User: The target is an HTH cro/C1-type domain-containing protein from Vibrio: MQPNNVNALPSSSDLTSSSTCQLINELRSKRNRINMSQEDLASFCDTSASHISKIENLRVVPRLDTFLRMCLALNVEVTILTR

The starting antibody Fv, numbered sequentially along each chain, is: VH: EVQLQESGPSLVKPSQTLSLTCSVTGDSVSSNNWSWIRKFPGNKLEYMGYIESSGSTEYHPSLKSRISITRDTSKNQYYLQLNSVTTEDTATYYCASGPGLVWGAGTTVTVSS VL: DIVLTQSPATLSVTPGDSVSLSCRASQSVIKLLHWYQQKSHESPRLLIKYASTRESGIPSRFSGSGSGTDFTLSINSVETEDFGMYFCQQLVEFPYTFGGGTKLEIK

The predicted pose of the binder on its target:
Amino acid sequence: MQPNNVNALPSSSDLTSSSTCQLINELRSKRNRINMSQEDLASFCDTSASHISKIENLRVVPRLDTFLRMCLALNVEVTILTR
Amino acid sequence: EVQLQESGPSLVKPSQTLSLTCSVTGDSVSSNNWSWIRKFPGNKLEYMGYIESSGSTEYHPSLKSRISITRDTSKNQYYLQLNSVTTEDTATYYCASGPGLVWGAGTTVTVSS
Amino acid sequence: DIVLTQSPATLSVTPGDSVSLSCRASQSVIKLLHWYQQKSHESPRLLIKYASTRESGIPSRFSGSGSGTDFTLSINSVETEDFGMYFCQQLVEFPYTFGGGTKLEIK
């Protein structure tokens, strides 16, 4: 069953939205831990500080390429477990 | 605008507890990450640990058994407590925002009998 | 712990010279590396963040470059106020270790 609100703000009742919120919050925590500004992260990701702010405040869901750029900028490795 | 000032004793006897205070102005101690960094004789810097805006802490593994970093939001201060000091803890101690964005003036602590 | 090795340990120059200070990491730190200056009787101050971004208020004669394991701080036309200690720091994993420093002194 595909979600029909993939562009909507995450909610706690949506399993994919909950996982998205968790992943975004972990990246936000990593960025804050080293006091990296949203502007600095945006520069690494080739995007705007406004866009990073919206992602971190859970107002938009990032495209996968933006998400992966955020991970690379913060030294976070992403993998898929196929079990 | 963000300013940090260390305070505490300049001399501590071996086996005692070193207690330092960092007073923060221009930002809330609950809104940022705050760290303690020390510089040994010979110019070696050590990142001792930090307290996050959430109140969570992380400590250098070599200090984990005897270090504590806490805060008091009503006084806008955060603190270093280092137990069981030895002469090897003689250093200049700095408080800093994050990894070192803004530094305090530093306070020199000598551990000696 | 990630080890940062700074070279040279001491660099003696005349005002007006251009210099480069090296910081090498024992493993990749990507671009999560800061440079600090500490003058006599002062606390450290941040010069360059994330390998190459100059902090606000830092003179344009300071620049940083590198990624991965090899990083350089460059000072174009050293001024008398530039003498002091320079440290690098990695931010990729805790503890956020510092290099041993380079002393920039007058020849």
């Amino acid at each position: 069953m595909q979600p029909n609100n993939v562009n909507a703000l995450p909610s706690s009742s949506d399993l994919t939205s909950s996982s998205t919120c968790q992943l975004i919050n972990e990246l936000r925590s990593k960025r804050n831990r080293i006091n990296m500004s949203q502007e600095d992260l945006a520069s690494f990701c080739d995007t705007s500080a406004s866009h990073i702010s919206k992602i971190e405040n859970l107002r938009v869901v990032p495209r996968l390429d933006t998400f992966l750029r955020m991970c690379l900028a913060l030294n976070v490795e992403v993998t898929i477990l196929t079990r | 605008e963000v300013q940090l000032q260390e305070s505490g004793p300049s001399l501590v006897k071996p086996s005692q507890t070193l207690s330092l205070t960092c007073s923060v102005t221009g930002d809330s101690v609950s809104s940022n990450n705050w760290s303690w960094i020390r510089k040994f004789p010979g110019n070696k810097l050590e990142y001792m640990g930090y307290i996050e805006s959430s109140g969570s802490t992380e400590y250098h593994p070599s200090l984990k058994s005897r270090i504590s970093i806490t805060r008091d939001t009503s006084k806008n201060q955060y603190y270093l407590q280092l137990n069981s000091v030895t002469t090897e803890d003689t250093a200049t101690y700095y408080c800093a925002s994050g990894p070192g964005l803004v530094w305090g003036a530093g306070t020199t602590v000598t551990v000696s009998s | 712990d990630i080890v940062l090795t700074q070279s040279p340990a001491t660099l003696s120059v005349t005002p007006g010279d251009s210099v480069s200070l090296s910081c090498r990491a024992s493993q990749s730190v990507i671009k999560l590396l800061h440079w600090y200056q500490q003058k006599s009787h002062e606390s450290p101050r941040l010069l360059i963040k994330y390998a190459s971004t100059r902090e606000s208020g830092i003179p344009s004669r300071f620049s940083g470059s590198g990624s991965g394991t090899d990083f350089t701080l460059s000072i174009n036309s050293v001024e008398t106020e530039d003498f002091g200690m320079y440290f690098c720091q990695q931010l990729v994993e805790f503890p956020y270790t510092f290099g041993g420093g380079t002393k920039l002194e007058i020849k």

Reply: All structures and binding changes here are computed predictions, unconfirmed by measurement.

User: The first step pairs VH N32D with VL E93Q. VH N32 hydrogen-bonds to target N35, while VL E93 has no steady contact. Does the binder stick better?

Reply: No, predicted binding is worse, so the starting design stays. No reliable pose emerges. A negative charge may suit target N35 poorly, but neither swap is tested alone.

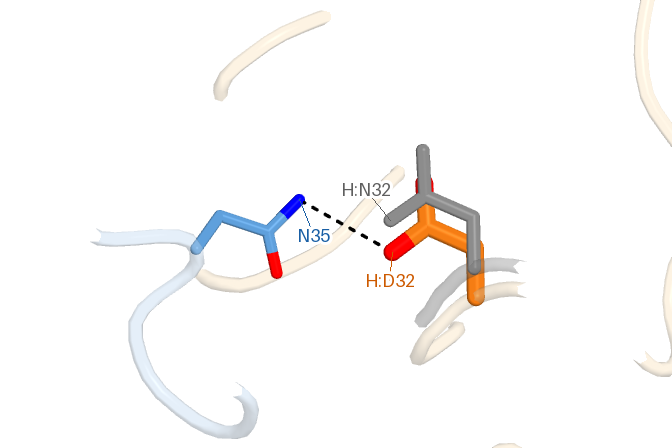
VH N32D is shown by target N35, with the old side chain gray, the new one orange and the target blue. These views use one predicted model apiece and draw its polar contacts as dashes; the text goes by what most predictions agree on, which may be fewer bonds.

User: VH Y50 rests against target R33. Is VH Y50L an improvement?

Reply: Yes, a predicted improvement, and it is carried forward. Leucine only grazes target R33, so the contacts don't explain the gain, though a smaller neighbor may give the arginine room.

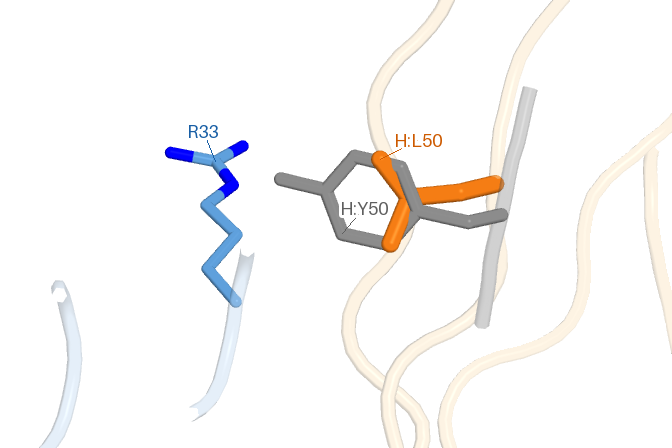
VH Y50L is shown beside target R33.

User: Next come VH E58D, VL L32Q and VL L91E. The glutamate forms a salt bridge with target R33, and the leucines touch target L74 and I34, respectively. What is the expected outcome?

Reply: Binding is likely much impaired, and the swaps are dropped. There is no dependable pose, but polar groups plausibly fare badly against these hydrophobic target residues.

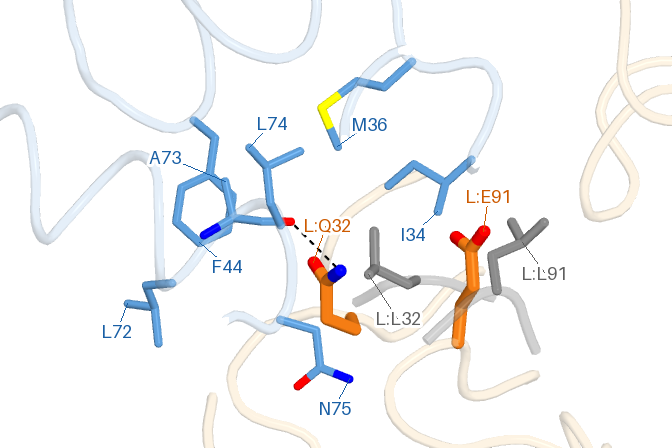
VL L32Q and L91E are shown around target I34, M36 and L74.

User: VL I30 touches target N75, and VL Y96 touches target I34. Would VL I30T with Y96W hurt?

Reply: No, the pair is predicted to help, and both stay. Threonine still meets target N75, and tryptophan spans target R33 and I34, although VL L91 loses its contact with the latter. Either the broader ring or a more polar neighbor for the asparagine could be responsible.

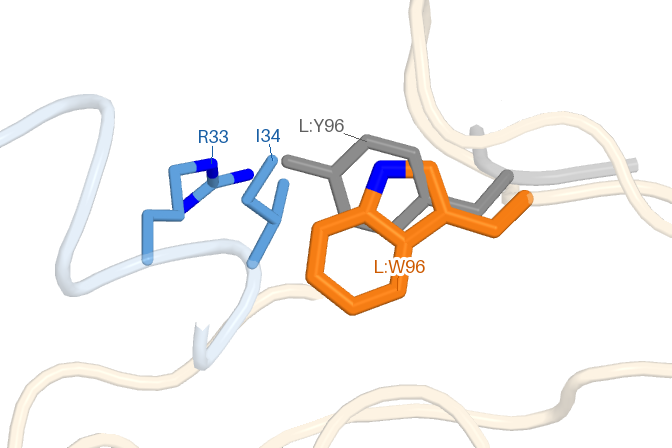
VL Y96W is shown with target R33 and I34.

User: VH L101 lies against target N35. Does VH L101M strengthen binding?

Reply: No, predicted binding stays roughly where it was, so leucine remains. Methionine makes the same contact, probably an even trade between similarly sized nonpolar side chains.

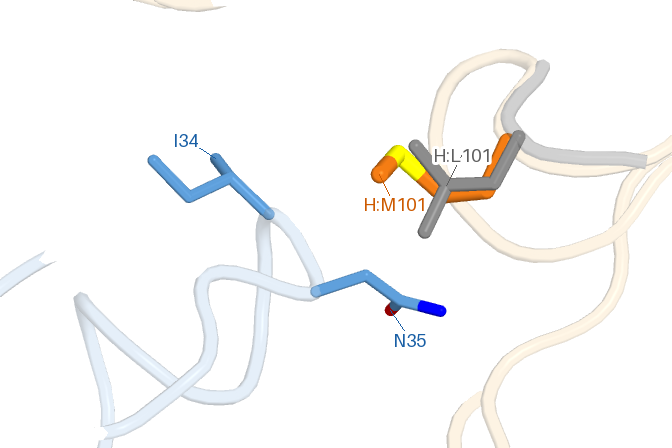
VH L101M is shown near target I34 and N35.

User: VH N33 hydrogen-bonds to target N35 and the backbone of target N32. Does VH N33R represent an improvement?

Reply: No, a predicted regression, and it is dropped. Arginine keeps those bonds and adds packing and a backbone bond at target R33. Meanwhile, target I34 loses VH P99 and gains VL L32, suggesting that the long side chain shifts the fit.

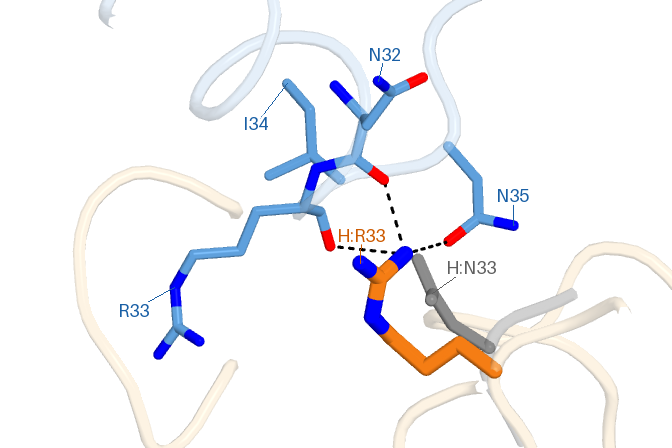
VH N33R is shown along target N32 through N35.

User: What is expected if VH N33Y replaces that same hydrogen-bonding asparagine?

Reply: Binding is likely far weaker, with no trustworthy pose, so asparagine stays. Both larger replacements fare worse, which suggests limited space against the target backbone.

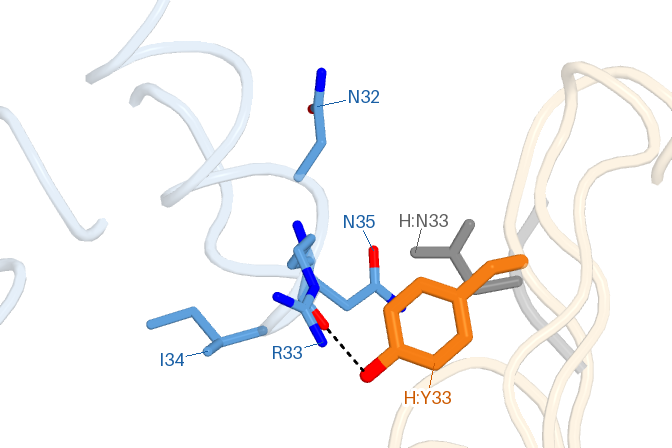
VH N33Y is shown along target N32 through N35.

User: Would VH E58D alone hurt, given the glutamate's salt bridge to target R33?

Reply: No, it is expected to help, and it joins the best design so far. Aspartate keeps the bridge, perhaps with less flexibility to lose on binding. This also points to the VL swaps as the trouble in the third step.

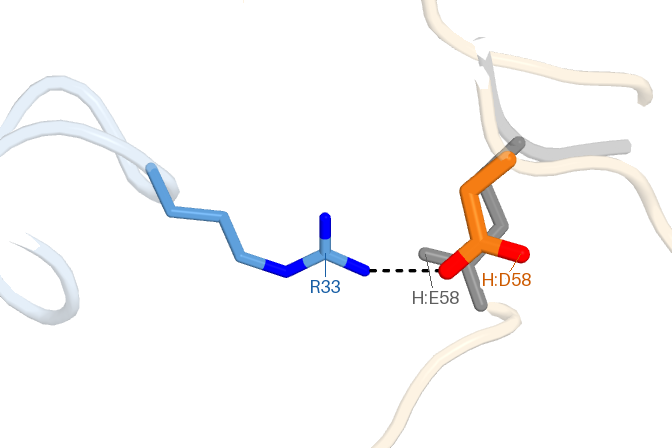
VH E58D is shown beside target R33.

User: Now take VH L101R, VL L32N and VL W96Y. VH L101 touches target N35, VL W96 covers target R33 and I34, and VL L32 skims target I34, M36 and A73 through N75. Does the binder stick better?

Reply: No, predicted binding is far worse, and none is kept. The complex cannot be placed with confidence. Losing two nonpolar leucines may matter, but the effects can't be separated.

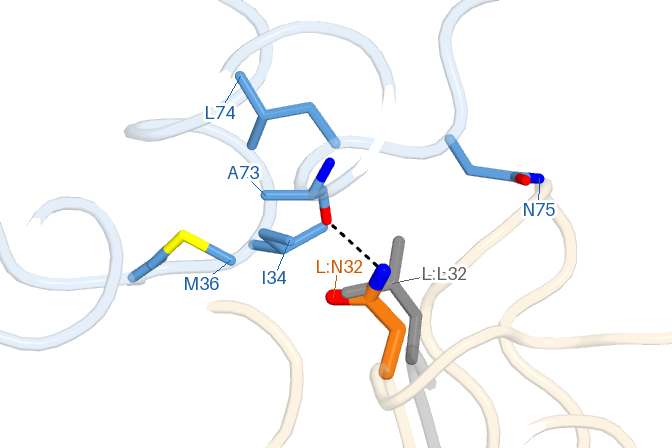
VL L32N is shown among target I34, M36, L74 and N75.

User: Is VH N32G with VH L101F and VL L91R an improvement? At present VH N32 hydrogen-bonds to target N35, VH L101 leans on it, and VL L91 contacts target I34.

Reply: No, a large predicted regression, and all are discarded. No clear pose results. Glycine cannot supply the side-chain hydrogen bond, and arginine would bring charge beside target I34, so either could contribute.

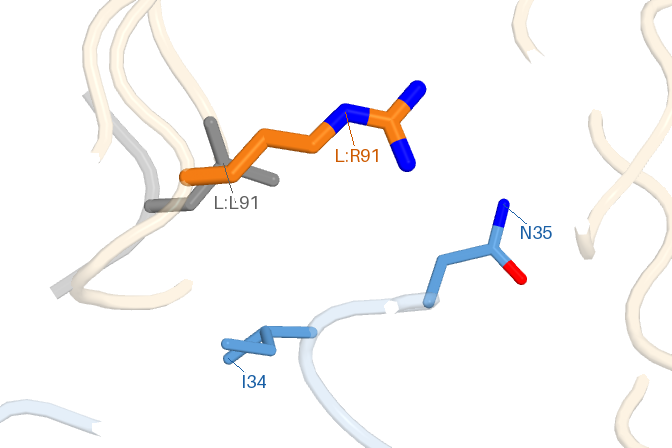
VL L91R is shown by target I34 and N35.

User: Give the expected outcome of VL L32F, Y50F and L91E. VL L32 skims the patch around target I34 and L74, VL Y50 lies against target M36, D40 and F44, and VL L91 meets target I34.

Reply: Binding is likely much impaired, so the set is dropped. VL F32 contacts target I34, L74 and N75, while VL F50 trades target D40 for I34 and N35. VL E91 stays against target I34 and bonds to the backbone of target N35.

However, VH N32 and N33 both lose their bonds to target N35, and VL T30 leaves target N75. Those losses, or a partly buried charge, may outweigh the new contacts.

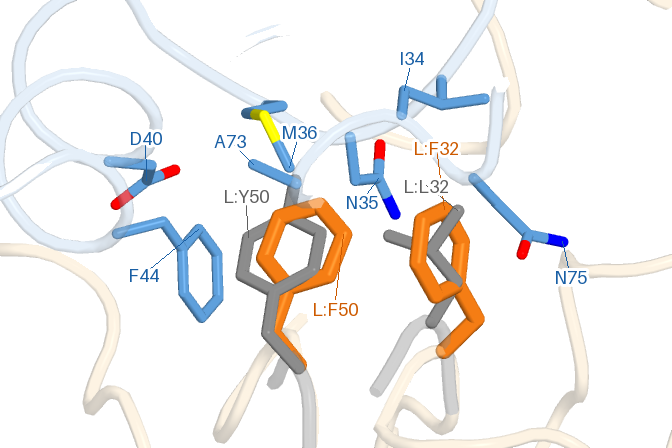
VL Y50F and L32F are shown with target I34, M36, F44 and N75.

User: Would VL S28F, L91P and V92A hurt? The serine has no stable contact, the leucine touches target I34, and the valine touches target N75.

Reply: No, they are predicted to help, and all are carried forward. VL F28 rests on target L72, and its backbone bonds to target N75. VL P91 and A92 keep the old contacts, and the alanine's backbone bonds to target K30. VL T30 also gains a bond to the backbone of target L72. The wider interface probably helps, though no single swap can be credited.

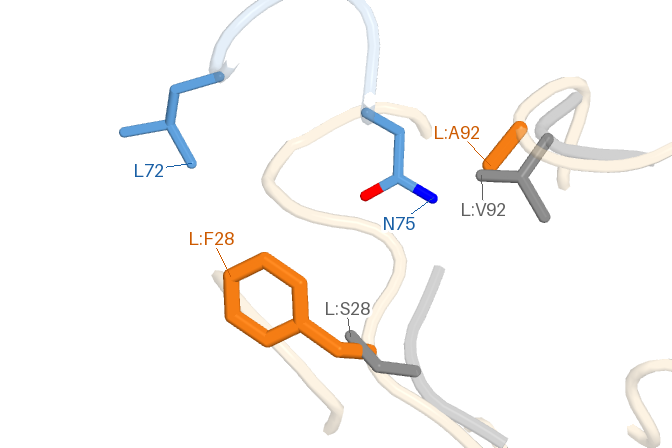
VL V92A and S28F are shown with target L72 and N75.

User: VH S97 grazes target N35, and VL W96 covers target R33 and I34. Does VH S97T with VL W96Y improve binding?

Reply: No, predicted binding is about the same, and neither is adopted. Threonine remains marginal, while tyrosine touches target I34 and hydrogen-bonds to target R33. VH D58 gains packing on that arginine, and VH P99 loses target N35, so the changes may cancel.

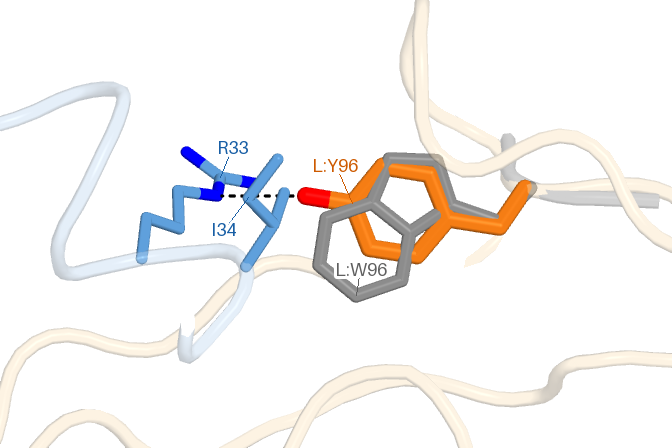
VL W96Y is shown with target R33 and I34.

User: Are VH G98L, VL K31V and VL F94Q an improvement? The glycine brushes target N35, the lysine lies on target F44, and the phenylalanine brushes target R33.

Reply: No, a large predicted regression, and they are dropped. The VL positions keep similar contacts, and the VH L98 backbone bonds to target N35. But target R33 loses VH L50 and its bridge to VH D58, and target I34 loses VH P99. Replacing glycine may reshape CDR-H3, although that swap isn't isolated.

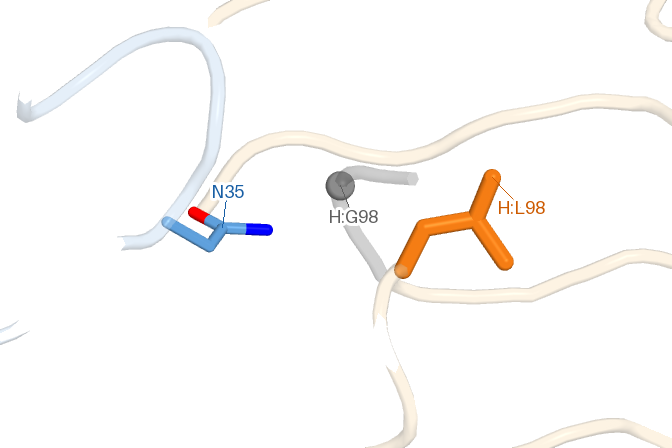
VH G98L is shown beside target N35.

User: What is expected from VH S97G, VL T30L and VL Y50S? The serine grazes target N35. The threonine touches target L72 and N75, bonding to the former's backbone, and the tyrosine covers target M36, D40 and F44.

Reply: Binding is likely far weaker, and the best design so far stands. Without a credible pose the cause is uncertain, but losing the aromatic ring and threonine's hydroxyl could both be costly.

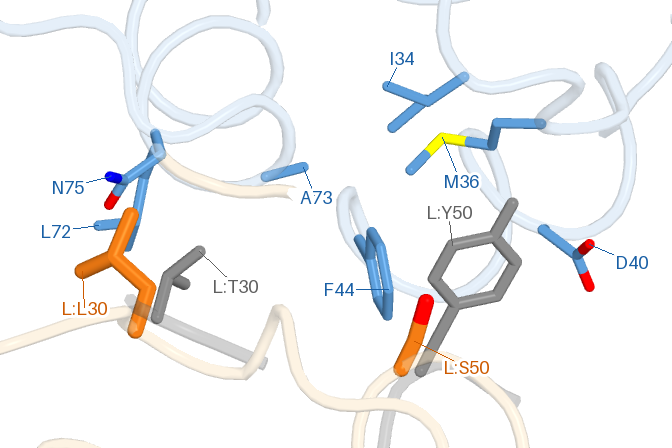
VL Y50S and T30L are overlaid on the earlier design's pose, near target M36, F44, L72 and N75.

User: Would VH E52Y, VH P99A and VL Y50I hurt? VH E52 forms a salt bridge with target R33, VH P99 contacts target I34 and N35, and VL Y50 covers target M36, D40 and F44.

Reply: Yes, they are predicted to hurt, and none stays. Tyrosine offers target R33 packing without a charge, alanine hardly reaches its partners, and isoleucine misses target F44. VL K49 gains packing on target D40, but VH N33, L50 and L101 each lose a contact. The cost is probably shared.

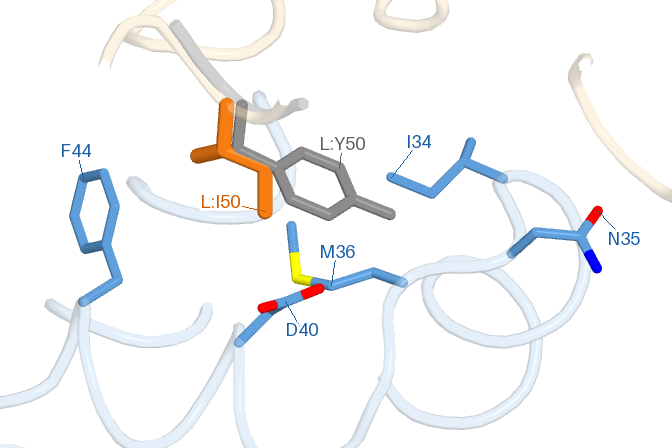
VL Y50I is shown with target M36, D40 and F44.

User: VH L101 touches target N35, while VL F28 rests on target L72 and bonds through its backbone to target N75. Does VH L101N with VL F28S make the binder stick better?

Reply: No, predicted binding is worse, and both are dropped. Asparagine hydrogen-bonds to target N35, and VL L32 picks up target N75, but serine only grazes that residue and loses target L72. The missing ring is a plausible cause, though the VH swap may contribute.

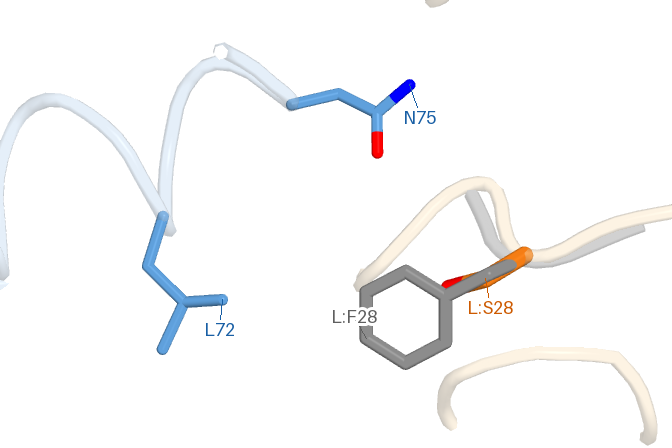
VL F28S is shown near target L72 and N75.

User: Which design is best overall?

Reply: It carries VH Y50L and E58D with VL S28F, I30T, L91P, V92A and Y96W. It is predicted to bind far better than the start, with a confidently modelled interface: VH: EVQLQESGPSLVKPSQTLSLTCSVTGDSVSSNNWSWIRKFPGNKLEYMGLIESSGSTDYHPSLKSRISITRDTSKNQYYLQLNSVTTEDTATYYCASGPGLVWGAGTTVTVSS VL: DIVLTQSPATLSVTPGDSVSLSCRASQFVTKLLHWYQQKSHESPRLLIKYASTRESGIPSRFSGSGSGTDFTLSINSVETEDFGMYFCQQPAEFPWTFGGGTKLEIK

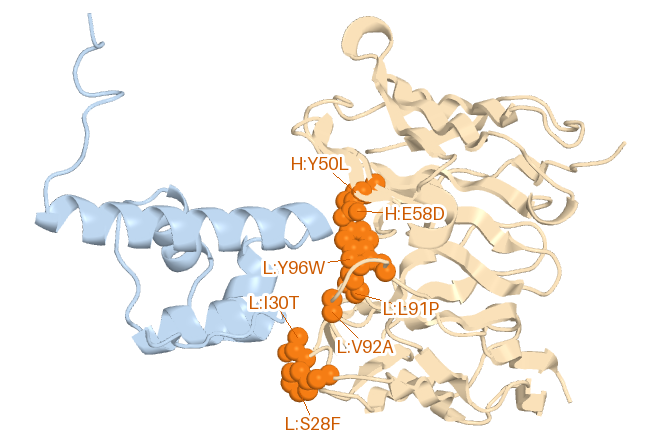
The final complex has the target in pale blue, the binder in pale orange and the changed side chains as orange spheres.

User: What does this target want from a binder?

Reply: The predictions favor a close fit around target R33, I34 and N35. The arginine suits acidic VH E52 and D58, with leucine preferred over tyrosine at VH 50. The isoleucine suits nonpolar VH P99, VL L32 and VL P91, plus an aromatic ring at VL 96. The asparagine takes hydrogen bonds from the compact amides of VH N32 and N33, and packing from leucine or methionine at VH 101.

Farther out, they favor VL Y50 over target M36 and F44, VL K49 opposite target D40, and VL F28, T30 and A92 around target L72 and N75.

They argue against bulk at VH 33. Less certainly, because those swaps come in groups, they also disfavor charge at VL 91, polar residues at VL 32, bulk at VH 98 and losing the rings at VL 28 or 50.